# A nanobody against the strands of an Arenibacter peptide methionine sulfoxide reductase

A tyrosine marks this site, offering a ring to lean on and a hydroxyl for hydrogen bonding, with an arginine just along the same strand. It belongs to the target, a peptide methionine sulfoxide reductase from Arenibacter, possibly shown here as a single domain. The binder is a nanobody. All structures and binding effects below are computed predictions, and none is an experimental measurement.

Target sequence: MEAFLKKLQLLPVGYTRVIFNHKVYGLTRSNFNKGKSFKVYAQELGGNNFISFNYYTIHGKGALKPCEMPLQKVTYFIENIIIQGTVL

Starting nanobody: QVQLQESGGGLVQAGGSLRLSCAASGRTSGIPMQGWFRQAPGKEREFVAAIQRILGITNYADSVKGRFTISRDNAKNTVYLQMNSLKPEDTAVYYCAADVRLSRIRYDFYWGQGTQVTVSS

Structure prediction before any mutation:
């Protein structure tokens, strides 16, 4: 399992505060497609950067779909966040 | 230091509507996120909806999409949850939650006391 998928498993539905590159982000995860798919949106708190993507499960296989941003931006962000606190 | 006050809960028949409000008060440098969670008897607390301040991005639990709408009045530091097409399964205590900026680098989570929503069949 890639480091990306391992980190994703730590992000529950709801709101999680994370740190990336010494900056704090507010991250939300929402499920859809009966929990088989989800959307992640993270906004830099006090700044303008953000991360947005969907993760789909299609025929038992996952597909990462960034929202108008490079794939590497999304994967690098998720692989390198430090989870600070979660509101369940 | 920061207080969240819910209002708008009550008893309603299935198919009806309610609008919850959550007003934030107290000293703050900003509230990047406000949202709603709920807890039914015998169940874990679950996420319902959240709104992020900067772009107004909203997120919803799958079970409420298309029925519930979260919105924010930034001038009043208040968020609303419009709940339409209510079902008995929506019966729960609804909690307002916020991620609050207390200083340049310090953020804390705050919760309201909860408001009961009861949907009769």
């Amino acid at each position: 399992m890639e480091a990306f998928l391992k980190k994703l498993q730590l992000l529950p539905v709801g709101y999680t505060r994370v740190i990336f590159n010494h900056k704090v982000y507010g991250l939300t995860r929402s499920n859809f497609n009966k929990g088989k798919s989800f959307k992640v949106y993270a906004q830099e708190l006090g700044g303008n950067n953000f991360i947005s993507f969907n993760y789909y499960t299609i025929h038992g296989k996952g597909a990462l779909k960034p929202c108008e941003m490079p794939l590497q931006k999304v994967t690098y962000f998720i692989e390198n966040i430090i989870i600070q606190g979660t509101v369940l | 230091q920061v207080q969240l006050q819910e209002s708008g809960g009550g008893l309603v028949q299935a198919g009806g509507s309610l609008r919850l409000s959550c007003a934030a008060s107290g000293r703050t440098s900003g509230i990047p996120m406000q949202g709603w969670f709920r807890q039914a008897p015998g169940k874990e607390r679950e996420f319902v909806a959240a709104i992020q301040r900067i772009l107004g991005i909203t997120n919803y639990a799958d079970s409420v999409k298309g029925r519930f709408t979260i919105s924010r009045d930034n001038a009043k530091n208040t968020v609303y949850l419009q709940m339409n097409s209510l079902k008995p399964e929506d019966t729960a205590v609804y909690y307002c939650a916020a991620d609050v900026r207390l200083s340049r680098i310090r953020y804390d989570f705050y919760w309201g006391q909860g408001t009961q929503v009861t949907v009769s069949s």

Numbering is sequential along each chain and follows no antibody scheme. The tyrosine is target Y15, and the arginine is target R17. The binder's CDR3 loop meets both, while CDR2 lies across the strands carrying target T28, Y41 and Q43. Edits always refer to the binder, and each variant is made from the running best, initially the starting design.

## The CDR2 and CDR3 footholds

The binder with I57L/N59D is predicted to underperform the running best by a wide margin. Originally, binder I57 rests on target Y41, while binder N59 lies against target T28 and hydrogen-bonds to S30. Aspartate gives up the amide's hydrogen-bond donor and adds a charge, which may be costly. The variant has no reliable placement on the target, however, and neither edit can be singled out.

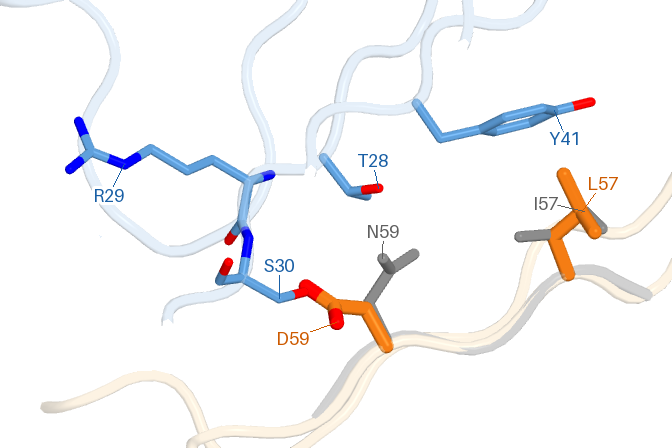
I57L/N59D is overlaid on the earlier pose near target T28, S30 and Y41, with old side chains gray, new ones orange and target residues blue. Throughout, dashed lines are the polar contacts of just the one model drawn; a bond that most other predictions lack is treated as absent in the text.

When Q52R/L55I/N59R is introduced into the running best, predicted binding declines sharply. Binder Q52 and L55 only graze the surface around target Y41 and Q43. Two long, charged arginines may be hard to accommodate against these strands, but with no dependable pose, that remains a guess.

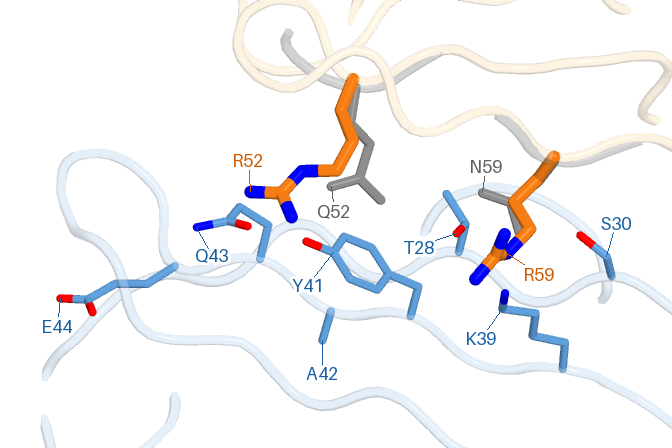
Q52R and N59R are overlaid on the earlier pose near target T28, S30, Y41 and Q43.

For the L55F/Y107E/F109I variant, the computed affinity falls steeply, and the complex is left uncertain. In the starting CDR3, Y107 covers target R17, V24 and L45, while F109 spans target Y15, R17 and G85 through V87. Glutamate could in principle pair with the arginine, but would be a poor substitute for a ring beside valine and leucine.

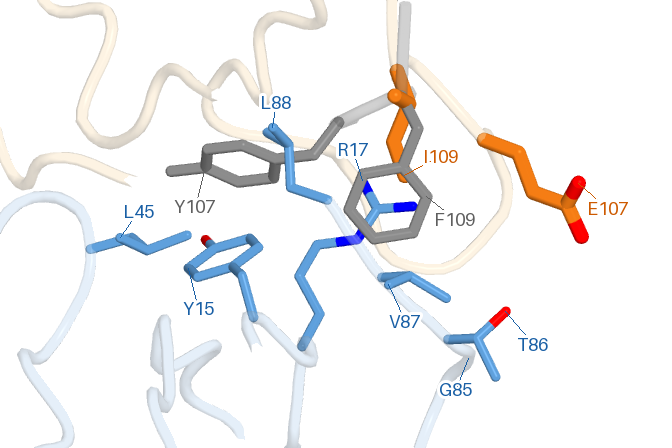
Y107E and F109I are shown with target Y15, R17, L45 and V87.

## Around target Y15 and R17

Were the binder to take on N59F/D99F, the expected result would be a large loss of binding. Binder D99, in CDR3, hydrogen-bonds to target Y15 and forms a salt bridge with R17. Phenylalanine can do neither, nor can it replace binder N59's hydrogen bond. No trustworthy pose emerges, plausibly because both loops lose a polar attachment.

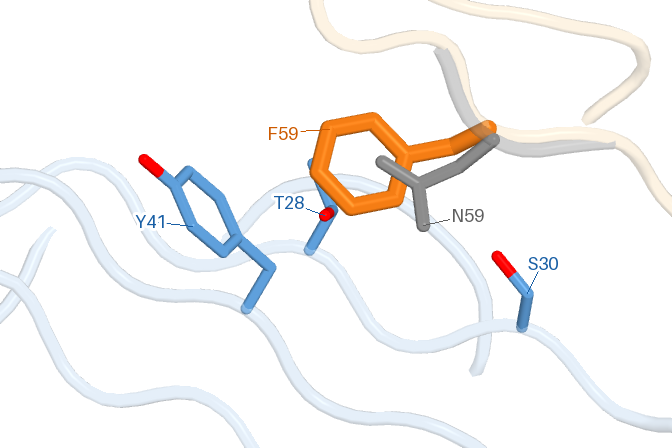
N59F is overlaid on the earlier pose beside target T28, S30 and Y41.

For predicted binding, Q52F/I57T/D99L is strongly detrimental. Leucine is roughly aspartate's shape but has no charge to offer target R17 and no acceptor for Y15. That is a possible cause, although two CDR2 residues facing target Y41 change too, and the uncertain pose cannot separate their effects.

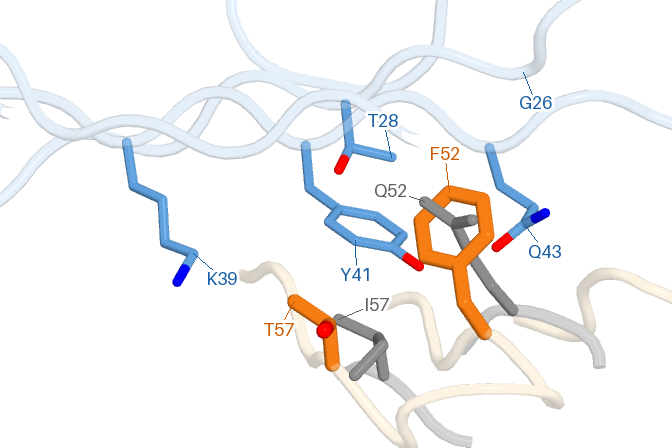
Q52F and I57T are shown with target G26, T28, Y41 and Q43.

The binder with Q52D/D99F/F109P is expected to fall far short of the running best. It again lacks the salt bridge to target R17 and has no convincing placement. Proline also removes a ring from target Y15 and constrains the CDR3 backbone, while the new CDR2 aspartate seems poorly situated to replace the lost one.

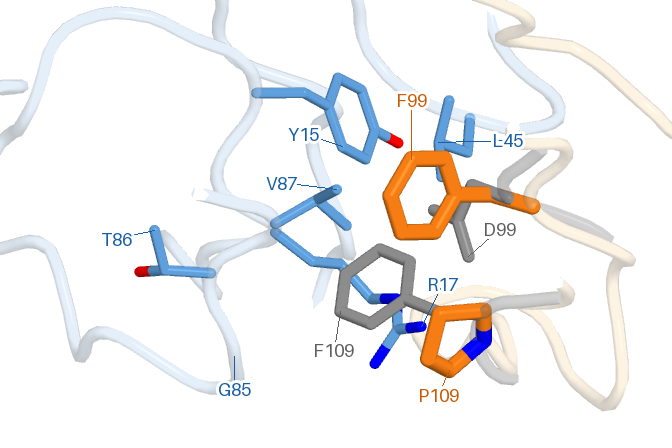
D99F and F109P are overlaid on the earlier pose near target Y15, R17 and V87.

When R106L is introduced, modelled binding holds steady. Neither arginine nor leucine at this CDR3 position keeps in contact with the target, which probably explains why so large a chemical change matters so little. The starting design remains the running best.

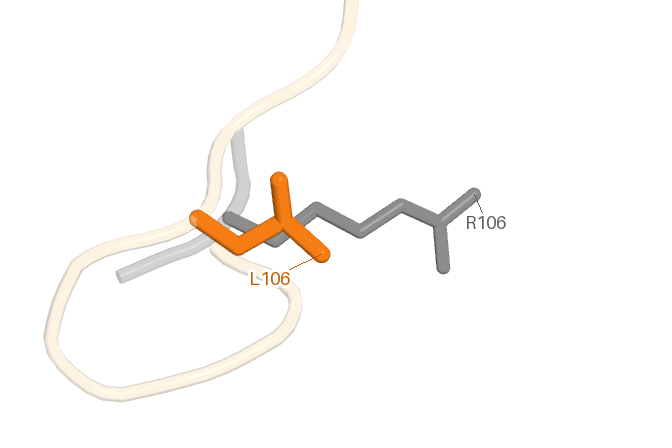
R106L is shown with no target residue close enough to draw.

For the D99N/F109D variant, the predicted affinity drops heavily, with no settled pose. Asparagine can still hydrogen-bond but cannot form a salt bridge with target R17. Supplying an acid at binder position 109 does not rescue the design, perhaps because it also removes a hydrophobic partner for target Y15.

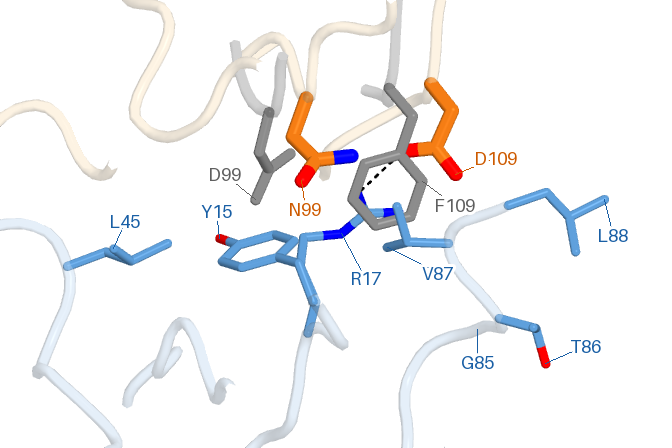
D99N and F109D are shown with target Y15, R17 and V87.

## The strand surface and its margins

Were the binder to take on Q52F/I54G, the predicted result would be a large improvement in binding. Where glutamine made only glancing contact, binder F52 settles against target Y15, G26, T28, Y41, Q43 and L45. Target G26 has no side chain, which plausibly leaves room for a ring among its larger neighbours. Binder G54 gives up isoleucine's contact with target Q43, and binder N59 loses its hydrogen bond to target S30. The new ring is the likelier source of the gain, though the edits come together. Both carry forward.

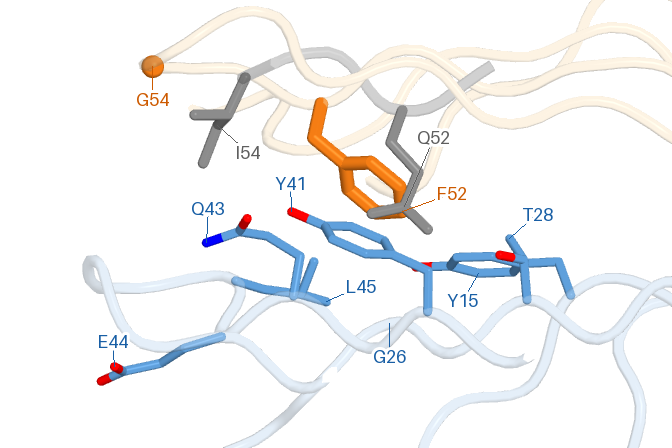
Q52F and I54G are shown with target Y15, G26, T28, Y41, Q43 and L45.

For modelled binding, G54I/I105L/D108K is beneficial. The restored binder I54 brushes target Q43, G47 and N48, so the earlier gain evidently does not require glycine. Binder L105 skims target H22 and K23 as well as V24, and binder position 108 stays loosely beside target R17 despite reversing its charge. These faint contacts do not explain the improvement. The variant becomes the running best.

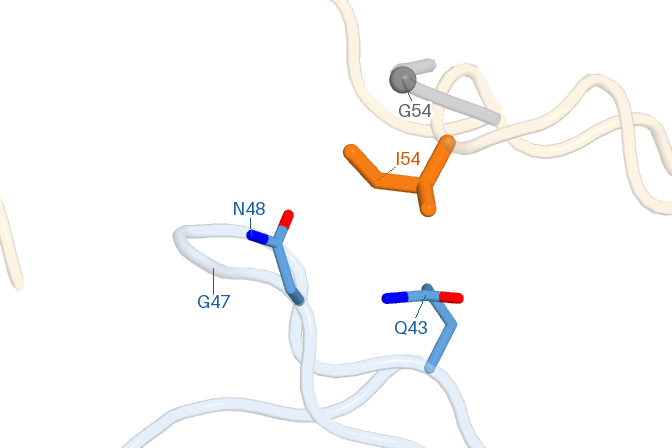
G54I is shown beside target Q43, G47 and N48.

The binder with I57F/F109I is predicted to match the running best. Binder F57 keeps the contact with target Y41 and reaches F50. By now binder F109 leans only on target Y15, and isoleucine does the same, suggesting that a ring is optional there. Neither edit is kept.

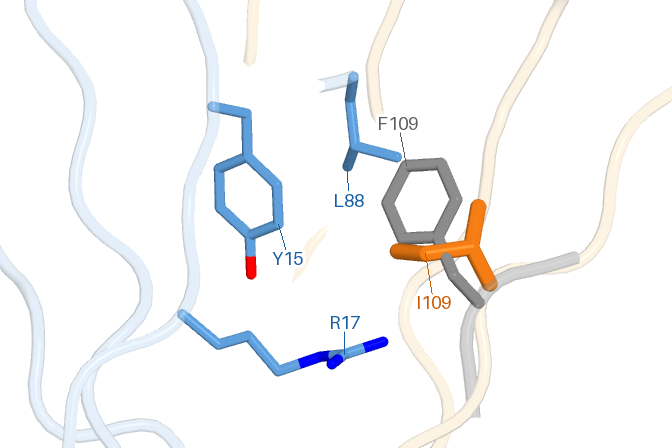
F109I is shown with target Y15, R17 and L88.

When F52R/F109Y is introduced, computed binding declines severely. Binder R52 hydrogen-bonds to target T28 and the backbone of G26 and Y41, but loses the ring's contacts with Q43 and L45. Binder Y109 keeps target Y15 and adds V87. New hydrogen bonds need not mean a better interface: here they may fail to repay the cost of drawing a charge out of water.

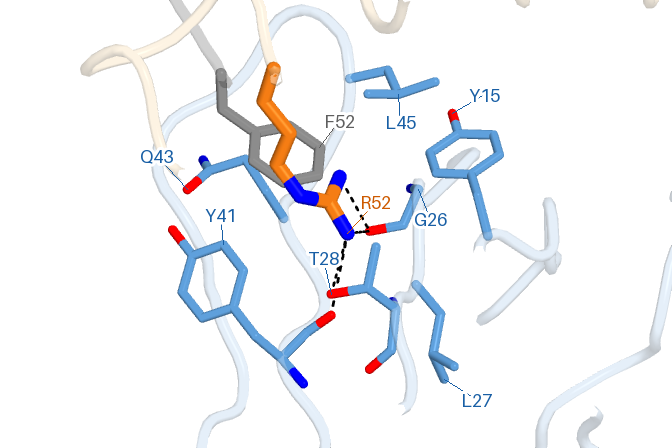
F52R is shown among target Y15, G26, T28, Y41, Q43 and L45.

For the D99V/L105H variant, the expected affinity falls drastically, and the binder cannot be placed reliably. Binder L105 has only light contacts to lose, whereas valine abolishes binder D99's hydrogen bond to target Y15 and salt bridge to R17. The missing aspartate is the stronger suspect, as every variant lacking it fares very badly.

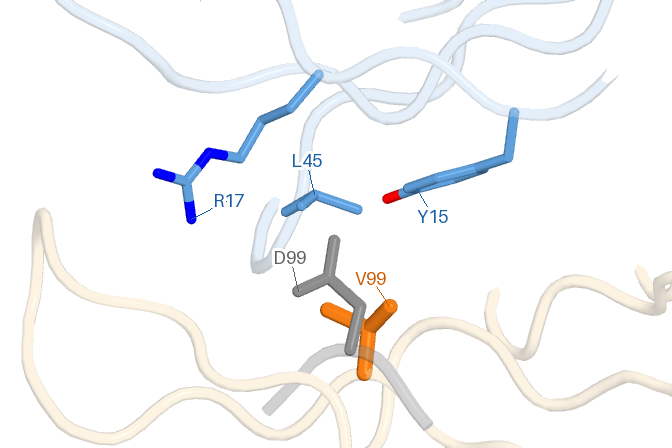
D99V is shown with target Y15, R17 and L45.

Were the binder to take on A50Q/F52V, the result would be a clear loss of predicted binding. The pose shifts, and binder Q50, replacing an alanine that grazed target T28, meets target G14 and hydrogen-bonds to the backbone of Y15. Binder V52 retains only target Y15 and T28. Valine is hydrophobic but seems too short to cover the surface that phenylalanine does.

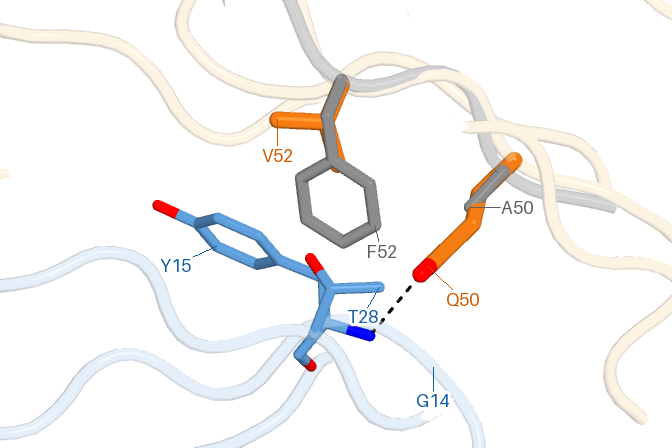
A50Q and F52V are shown near target G14, Y15 and T28, with the old binder overlaid on the new pose.

## Target Y41 and the flank of CDR3

For predicted binding, I57T is beneficial. Threonine branches like isoleucine and still rests on target Y41, but its hydroxyl adds a hydrogen bond to that residue. Binder N59 also gains one to target T28. This edit stands alone, so the credit is its own, and it carries forward. Since Q52F and I57T both appear in improved designs, D99L now looks the likeliest culprit in the earlier Q52F/I57T/D99L variant.

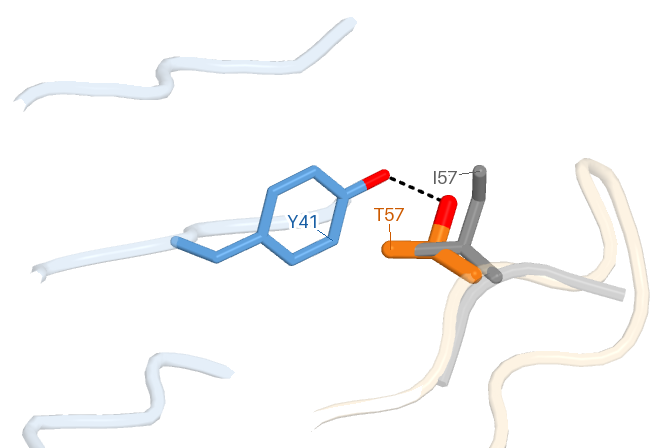
I57T is shown beside target Y41.

The binder with K108T is computed to perform about as well as the running best. Either side chain only brushes target R17. Binder Y107 gains a backbone hydrogen bond to that arginine, while binder N59 loses its bond to target T28. A positive charge appears unnecessary at position 108, though lysine stays.

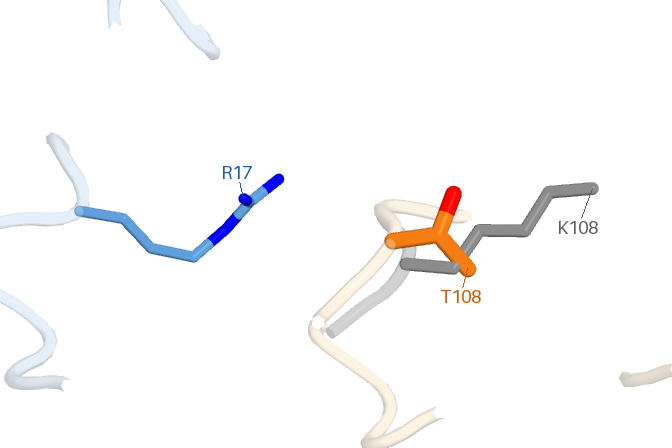
K108T is shown beside target R17.

When M33L/F52V/T57F is introduced, predicted binding declines greatly. Binder L33, in CDR1, keeps target Y15 and adds L45, but binder V52 holds only target Q43. Binder F57 leaves target Y41, forfeiting the hydrogen bond, for Q43 and N48. Phenylalanine at 57 is tolerated in the earlier variant that retains F52, so losing that ring, along with threonine's bond, is the probable cause.

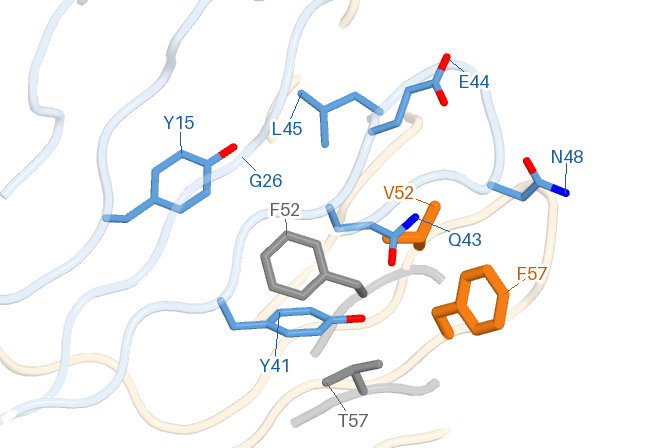
F52V and T57F are shown with target Y15, Y41, Q43, L45 and N48.

For the R106N variant, the modelled affinity holds steady. Like arginine and leucine, asparagine makes no lasting contact with the target. Binder I54 picks up target G46 without appreciable benefit, and the edit is not kept.

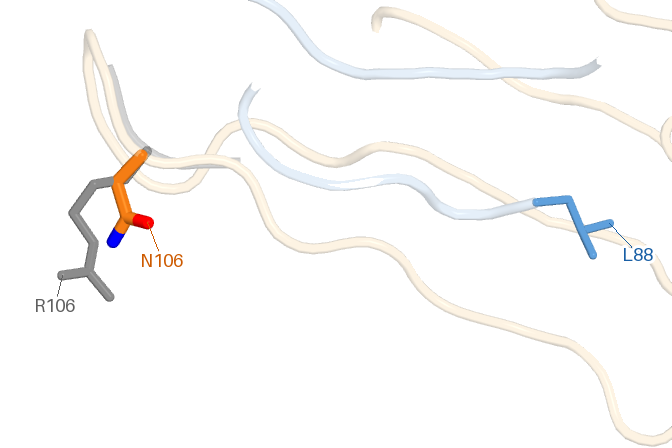
R106N is shown with target L88.

## The interface as a whole

The best design overall carries Q52F/I57T/I105L/D108K, with position 54 back to isoleucine. Its interface is modelled with confidence, and it is predicted to bind far better than the start.

Final nanobody: QVQLQESGGGLVQAGGSLRLSCAASGRTSGIPMQGWFRQAPGKEREFVAAIFRILGTTNYADSVKGRFTISRDNAKNTVYLQMNSLKPEDTAVYYCAADVRLSRLRYKFYWGQGTQVTVSS

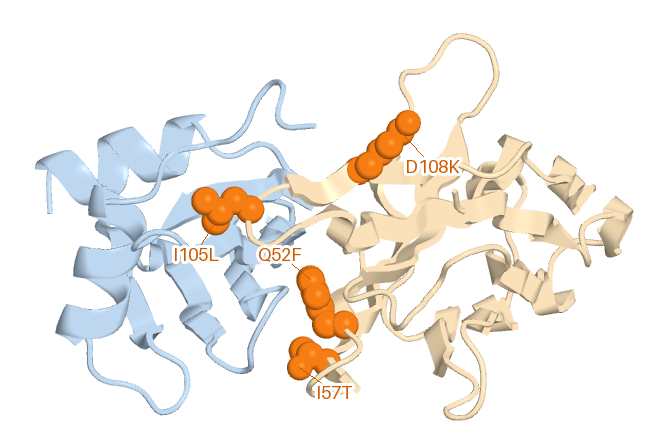
The final complex has the target in pale blue, the binder in pale orange and the side chains that differ from the start as orange spheres.

The predictions favor a large aromatic side chain at binder position 52, lying over target G26 between Y15, Y41 and L45. They also favor aspartate at 99, paired with target Y15 and R17, although that position is never edited alone. At 57 they favor threonine, which both touches and hydrogen-bonds to target Y41.

On weaker evidence, they support keeping binder N59 beside target T28, binder Y107 across target R17, V24 and L45, and a hydrophobic residue at 109 against target Y15. Binder positions 106 and 108 appear tolerant.

The changes to avoid, on these predictions, are a charged or small side chain at 52 and any loss of the acid at 99, even when the variant offers new contacts elsewhere.